User: The target is the secretion system C-terminal sorting domain-containing protein from the Bacteroidota/Chlorobiota group.

Target sequence: MEIPNECSLSQNYPNPFNPVTKIKFSIPLSRGVGAEGGRGVLTQLSIYDALGKEITVLINQQLHPGTYEADWDASAYPSGVYYYKLEVSPSTGSGRGFTETKKMVLIK

Starting minibinder: SEELAKLLKEEVEKFAKEVEESMDVEFKHMKAVYLVIVRPKDNPGMAALVIYDDGSVELFGTENLSEKDRKDLEKLAKKLKKIAKKYLEEQ

In silico complex, binder last:
Amino acid sequence: MEIPNECSLSQNYPNPFNPVTKIKFSIPLSRGVGAEGGRGVLTQLSIYDALGKEITVLINQQLHPGTYEADWDASAYPSGVYYYKLEVSPSTGSGRGFTETKKMVLIK
Amino acid sequence: SEELAKLLKEEVEKFAKEVEESMDVEFKHMKAVYLVIVRPKDNPGMAALVIYDDGSVELFGTENLSEKDRKDLEKLAKKLKKIAKKYLEEQ
């Protein structure tokens, strides 16, 4: 059991990929109250095309601290550059949340 | 733009002939990017060279290439970057 020290968004692998890739990310205990009395912290992992249009949302839910992995199956999309963005809400409303964007290359 | 795509494609096609014994090379003009797809013939890996609308260039997956193939692709990247920058300066 591993509890991360900070939010992170990993580079997808494989990259380039065809047509499935994995995206790993972490939510630290400091981002919110753990399972005790809380519902976790609102987390969204979204995919965008090269023009910045959101094309799908892989994660949109309350998550407890931990390490997570999402798969993206891009079979329906053309070869190209895509972006993925992790957004983690602030735990108490006084700070900024975490946001990070990375890019990945689909080759079919 | 279609004119820039034509200039880049011409250079990529020359490259493709020069490296045809070692790599399969494909050029695609996509939304907001120009994509050069490279598949080495001696393994199932993939690499890509991406040219962005601002003329910048990035390489992906070069760990799948031999040192020679990687250096050849890097030379292409430099040529394509020059072509794109010159085109943009002339607009």

Model: Every structure and binding effect described here is computed, not measured.

User: The first design makes K31I, A47S, E58Q and G61L in the binder. K31 and E58 form salt bridges with target D49 and K103, respectively, while A47 and G61 graze target P16. What do you anticipate?

Model: A steep predicted decline, with no reliable placement on the target. Losing the salt bridges may contribute, but no mutation is isolated.

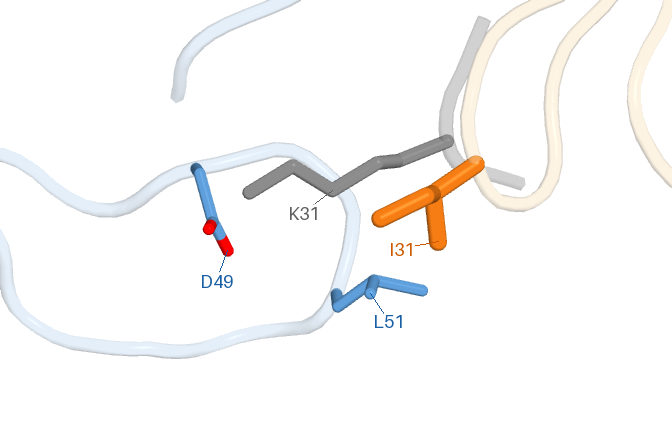
K31I is overlaid on the earlier pose near target D49 and L51, with the old side chain gray, the new orange and target residues blue. These views use one predicted model apiece and draw its polar contacts as dashes; only those that persist from model to model count as bonds in the text.

User: Binder loop residue M46 rests on target F17 and I107, and V50 on target V81; R39 and A47 skim target I107. After R39T, M46V, A47G and V50T, how well does it bind?

Model: Far less well, by prediction, and its position is uncertain. Smaller or more polar side chains may cover these hydrophobic residues poorly.

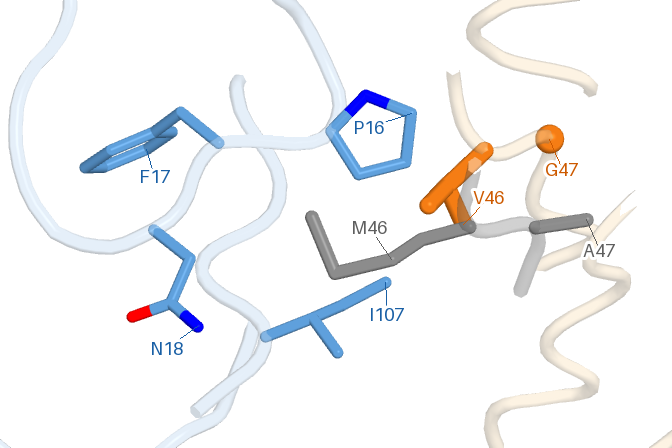
M46V and A47G are shown with target P16, F17, N18 and I107.

User: Evaluate A48I with E58D. In the binder's third strand, A48 brushes target P16, V105 and I107; in its fourth, E58 pairs with target K103.

Model: This design probably falls far short of the start, and no dependable complex emerges. Isoleucine may crowd the interface, or the shorter aspartate may struggle to reach the lysine.

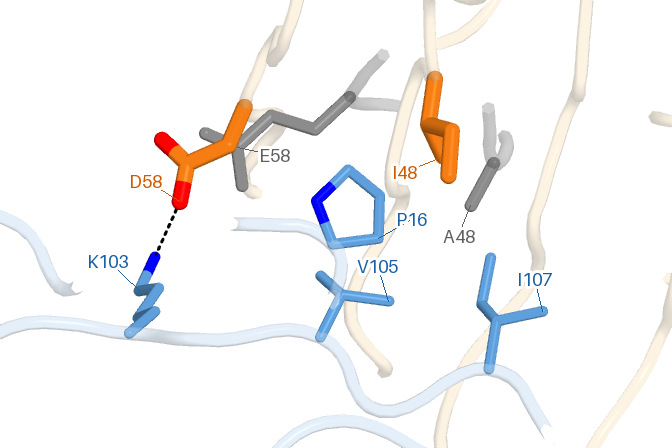
A48I and E58D appear with target P16, K103, V105 and I107.

User: Which way, if any, does F60M move binding? F60, in the binder's fourth strand, lies against target P16 and V105.

Model: Sharply downward in the prediction, leaving the docking unresolved. Flexible methionine may fit this patch less firmly than the rigid ring.

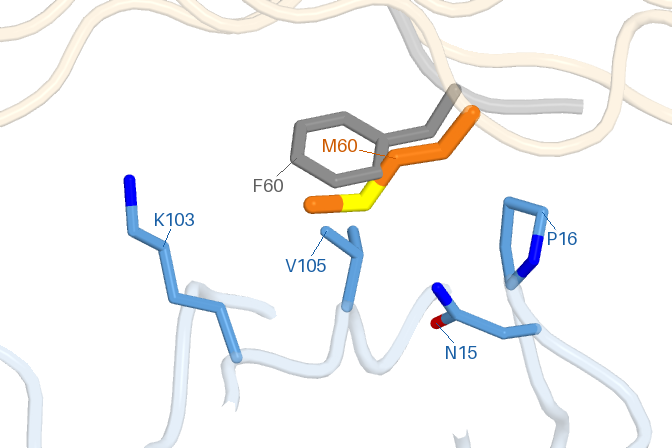
F60M is shown beside target N15, P16, K103 and V105.

User: What would you expect from K31Y, A48P, E58R and E63Y? Binder K31 and E58 hold the salt bridges, A48 grazes target V105, and E63 grazes target N15.

Model: A large predicted loss, without a trustworthy arrangement. Proline could disrupt the strand, and arginine could repel target K103.

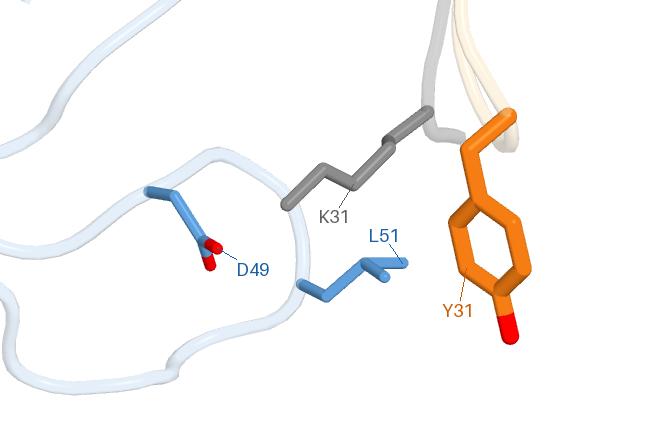
K31Y is superimposed on the earlier pose beside target D49 and L51.

User: Binder V50 sits against target V81, while K28, A48 and E63 lightly touch target S79, V105 and N15, respectively. How is binding after K28T, A48G, V50Q and E63V?

Model: It is predicted to be much weaker, with no clear binding mode. Glycine may loosen the third strand, and glutamine may suit the nonpolar contact poorly.

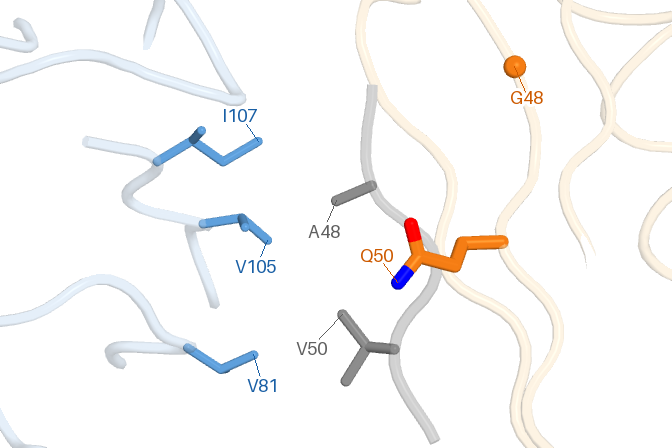
V50Q and A48G are laid onto the earlier pose near target V81, V105 and I107.

User: Compare K31V plus Y52W with the start. Binder loop residue K31 contacts target D49 and L51, and third-strand Y52 hydrogen-bonds to target K103.

Model: It probably outperforms the start, and it becomes the current lead. V31 gives up the salt bridge but stays against target L51, while W52 trades the hydrogen bond for packing against target V81 and K103. Broader hydrophobic coverage may explain the gain, though neither mutation can be credited alone.

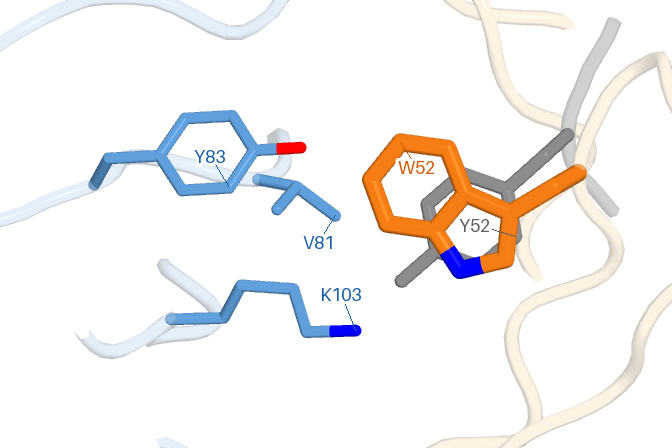
Y52W appears with target V81, Y83 and K103.

User: In what direction, if any, does M46Y take the current lead? The binder's loop methionine covers target F17 and I107.

Model: Predicted binding goes far downward, and the binder has no settled position. The bulkier ring may be hard to accommodate in this particular sequence.

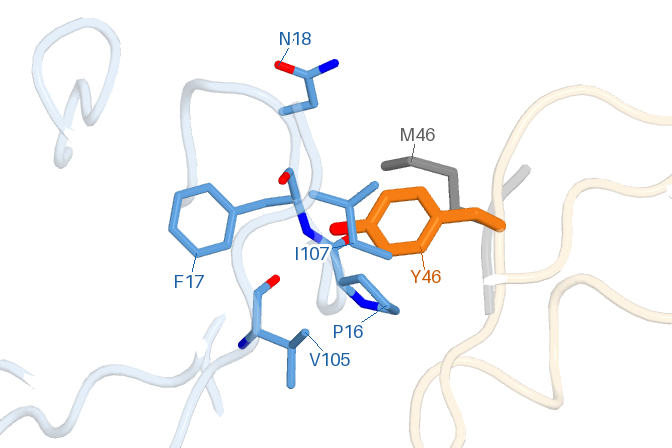
M46Y is overlaid on the earlier pose with target P16, F17, N18, V105 and I107.

User: What do you anticipate for K28Y? K28, in the binder's first strand, just reaches target S79.

Model: A predicted decline. Y28 finds no lasting contact. Binder M30, L35 and M46 gain packing on target G80, V105 and P16, respectively, but binder F60 leaves target P16, suggesting a less favorable seating.

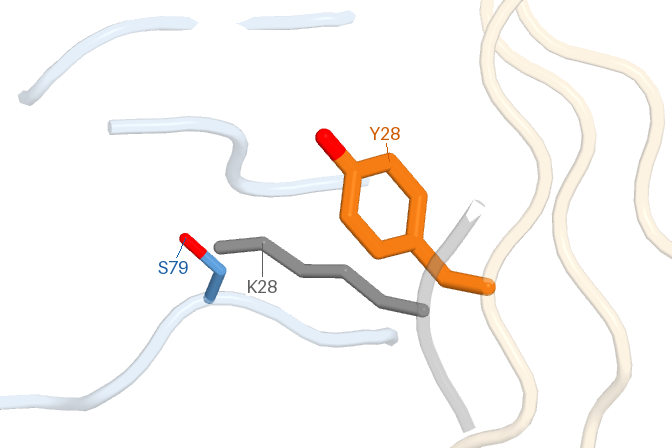
K28Y is shown near target S79.

User: How well does it bind after E58K, which replaces the binder's salt-bridge partner for target K103?

Model: Much less well, the prediction says, with no credible docking. The likely cause is that an attraction becomes a repulsion between lysines.

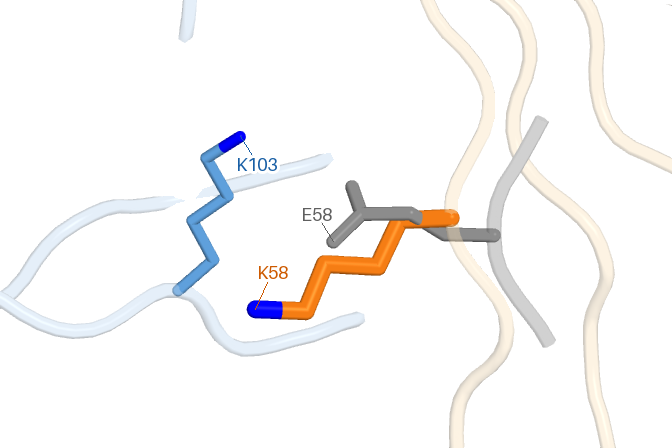
E58K is shown with target K103.

User: Evaluate V33Y against the current lead. V33, in the binder's second strand, leans on target V81.

Model: It probably does far better, and it becomes the current lead. Y33 packs against target A50 and V81 and hydrogen-bonds to the latter's backbone. Binder R39 gains a hydrogen bond to the target K108 backbone and M46 gains packing on target P16, while binder M30 loses its packing on target S79. Tyrosine seems to suit this site by combining wider coverage with a polar anchor.

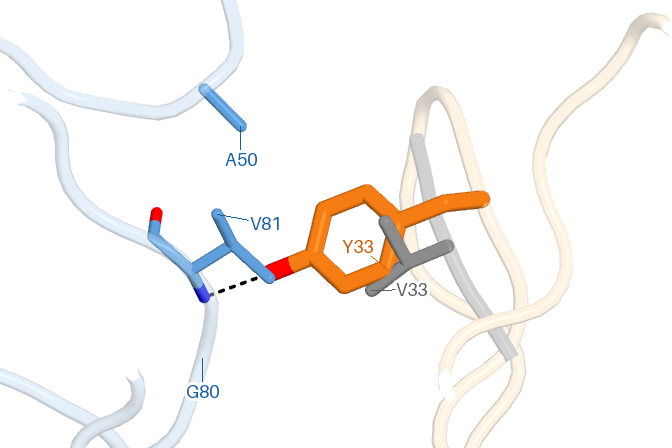
V33Y appears with target A50, G80 and V81.

User: Where do A47M and E58I move binding? Binder A47, in the third strand, skims target P16 and I107, and E58 pairs with target K103.

Model: Steeply downward, as computed. M47 still only skims those residues and I58 hardly meets target K103, although binder W52 now presses on that lysine. The lost salt bridge is a plausible cause, though it is not isolated here.

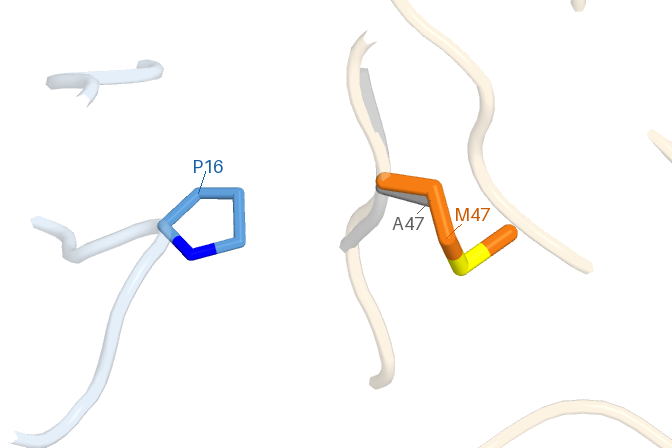
A47M is shown beside target P16.

User: What would you expect from M30K and A48L? Binder M30, in the first strand, grazes target S79 and G80; A48 grazes target P16, V105 and I107.

Model: A large predicted decline, with the complex poorly defined. Leucine may need more room than alanine's site offers, but either mutation could contribute.

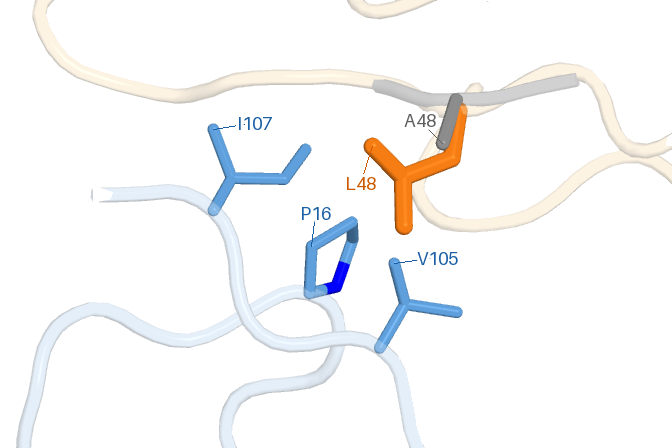
A48L is laid onto the earlier pose near target P16, V105 and I107.

User: How well does it bind after M30K, I37V, M46Y and V57P? Binder M30 brushes target S79 and G80, second-strand I37 meets target I107, and M46 covers target P16, F17, N18 and I107. Fourth-strand V57 has no consistent contact.

Model: Better than before, by prediction, so this becomes the current lead. K30 hydrogen-bonds to the target S79 backbone, V37 stays on target I107, and P57 remains without a steady partner. Y46 leaves target F17 but keeps the other packing and hydrogen-bonds to target N18. Binder K28 settles against target S79, while V50 loses its packing on target V81.

The new hydrogen bonds may help, though no mutation is isolated. Since M46Y alone fares badly in an earlier lead, its effect apparently depends on the surrounding sequence.

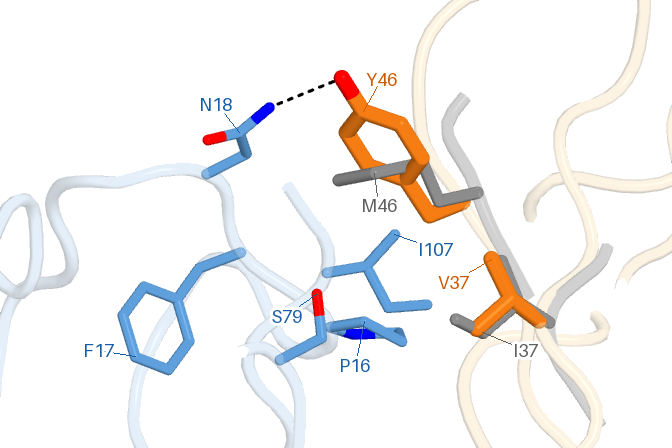
M46Y and I37V appear with target P16, F17, N18, S79 and I107.

User: How does L35N compare with the current lead? L35, in the binder's second strand, lightly touches target S79, G80 and V105.

Model: It probably underperforms by a wide margin, and cannot be placed reliably. Such light contacts hardly explain this; perhaps leucine supports the sheet, or asparagine is buried without a polar partner.

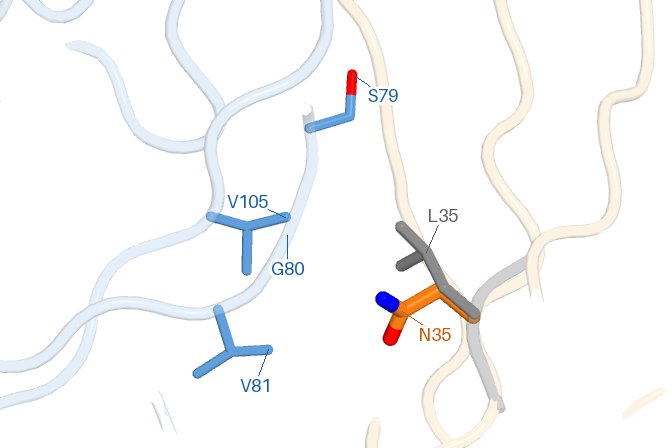
L35N is superimposed on the earlier pose with target S79, G80, V81 and V105.

User: Which way, if any, do K28M, V37A, F60V and E63K move binding? Binder K28 rests on target S79, V37 on target I107, and F60 on target P16, K103 and V105; loop residue E63 grazes target N15.

Model: Predicted binding stays about level, and the current lead is kept. M28 and A37 retain their partners, V60 meets target N15, P16 and V105, and K63 makes no stable contact. Binder R39 and V50 gain packing on target I107 and V81, respectively, perhaps compensating for the smaller side chains.

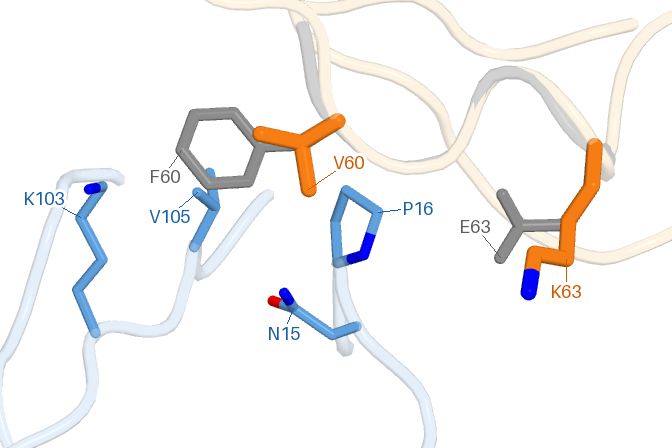
F60V and E63K are shown with target N15, P16, K103 and V105.

User: What do you anticipate from K28L and A48D? Binder K28 lies against target S79, and A48 skims target P16, V105 and I107.

Model: A large predicted decline. The binder docks differently, with L28 brushing target M1 and D48 hydrogen-bonding to the backbone of target A35, G37 and G38. The original hydrophobic patch may not tolerate a buried charge.

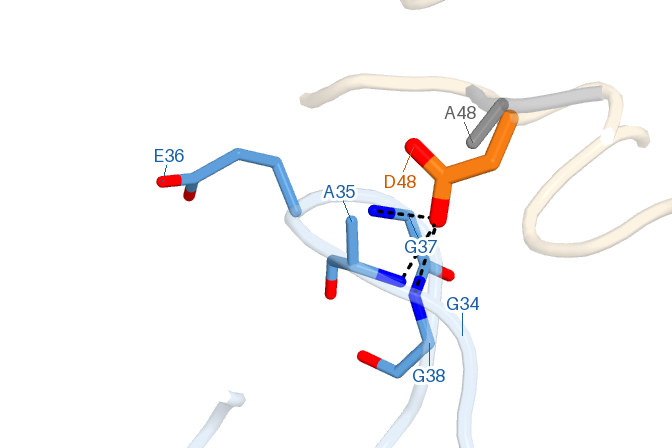
A48D appears near target G34, A35, E36, G37 and G38, with the old binder laid onto the new pose.

User: Binder E58 still pairs with target K103. How is binding after E58Y?

Model: It is expected to be much weaker. Y58 has no lasting contact, and binder K28 loses its packing on target S79, although V50 regains target V81. This single mutation suggests the salt bridge matters even when no repulsion is introduced.

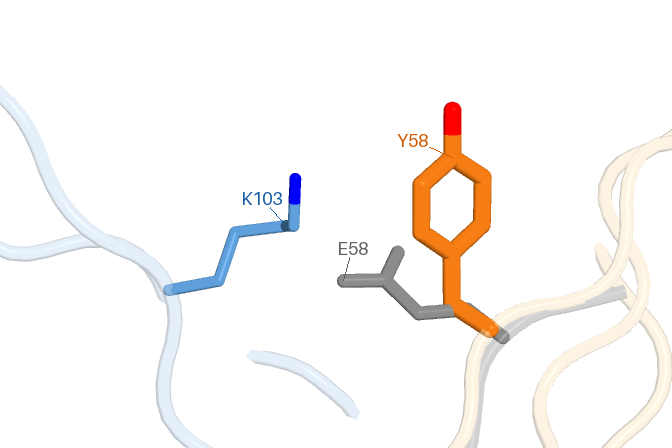
E58Y is shown beside target K103.

User: Evaluate K30Y, L35F, A48V and E58Y. Binder K30 hydrogen-bonds to the target S79 backbone, L35 and A48 graze target V105, and E58 pairs with target K103.

Model: This design probably falls far below the current lead, with no convincing placement. E58Y is already damaging alone, and the other, larger side chains may add crowding.

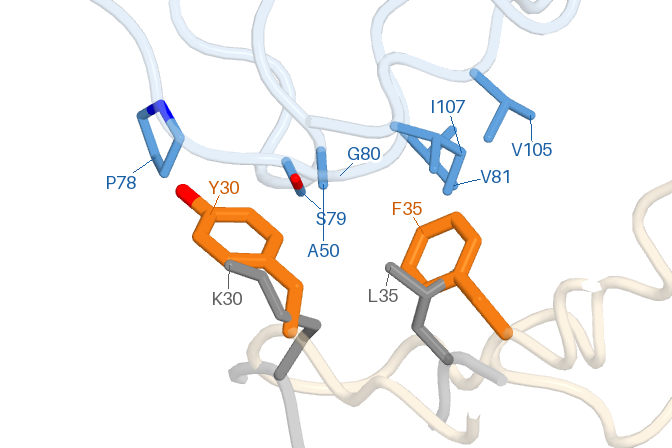
K30Y and L35F appear with target A50, P78, S79, G80, V81, V105 and I107.

User: Which design is best overall, and what does this target want from a binder?

Model: The best carries M30K, K31V, Y52W, V33Y, I37V, M46Y and V57P. It is predicted to bind far better than the start, with a confidently modelled interface.

Its sequence: SEELAKLLKEEVEKFAKEVEESMDVEFKHKVAYYLVVVRPKDNPGYAALVIWDDGSPELFGTENLSEKDRKDLEKLAKKLKKIAKKYLEEQ

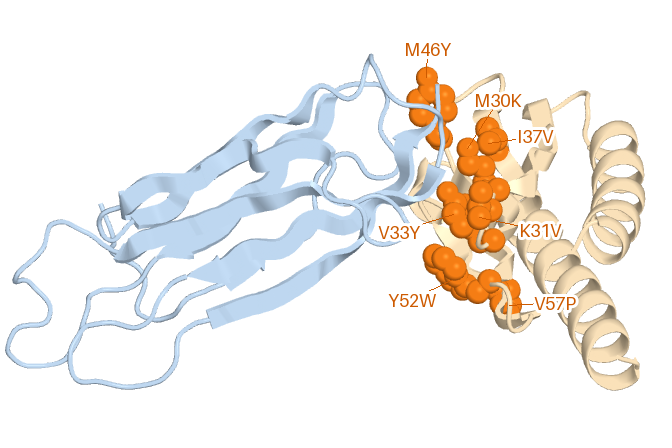
The final complex shows the target in pale blue and the binder in pale orange, with side chains that differ from the start as orange spheres.

The predictions favor a sheet that covers the target's hydrophobic residues and adds polar anchors. The clearest preferences are binder Y33, whose tyrosine covers target A50 and V81 and bonds to the backbone, and binder E58, whose negative charge meets target K103. Every design replacing that glutamate fares much worse.

With support only from combined mutations, they also favor nonpolar V31 on target L51, aromatic W52 on target V81 and K103, and hydrogen bonds from K30 to target S79 and, in a suitable context, Y46 to target N18. A nonpolar residue at binder position 37 meets target I107, and R39 reaches the target K108 backbone. Binder F60 covers target P16 and V105; valine is tolerated there alongside other changes, whereas methionine alone is not.

The predictions disfavor tyrosine at binder position 28 and asparagine in place of L35. They also favor leaving binder A48 as alanine: every replacement accompanies a large decline, although none is tried alone.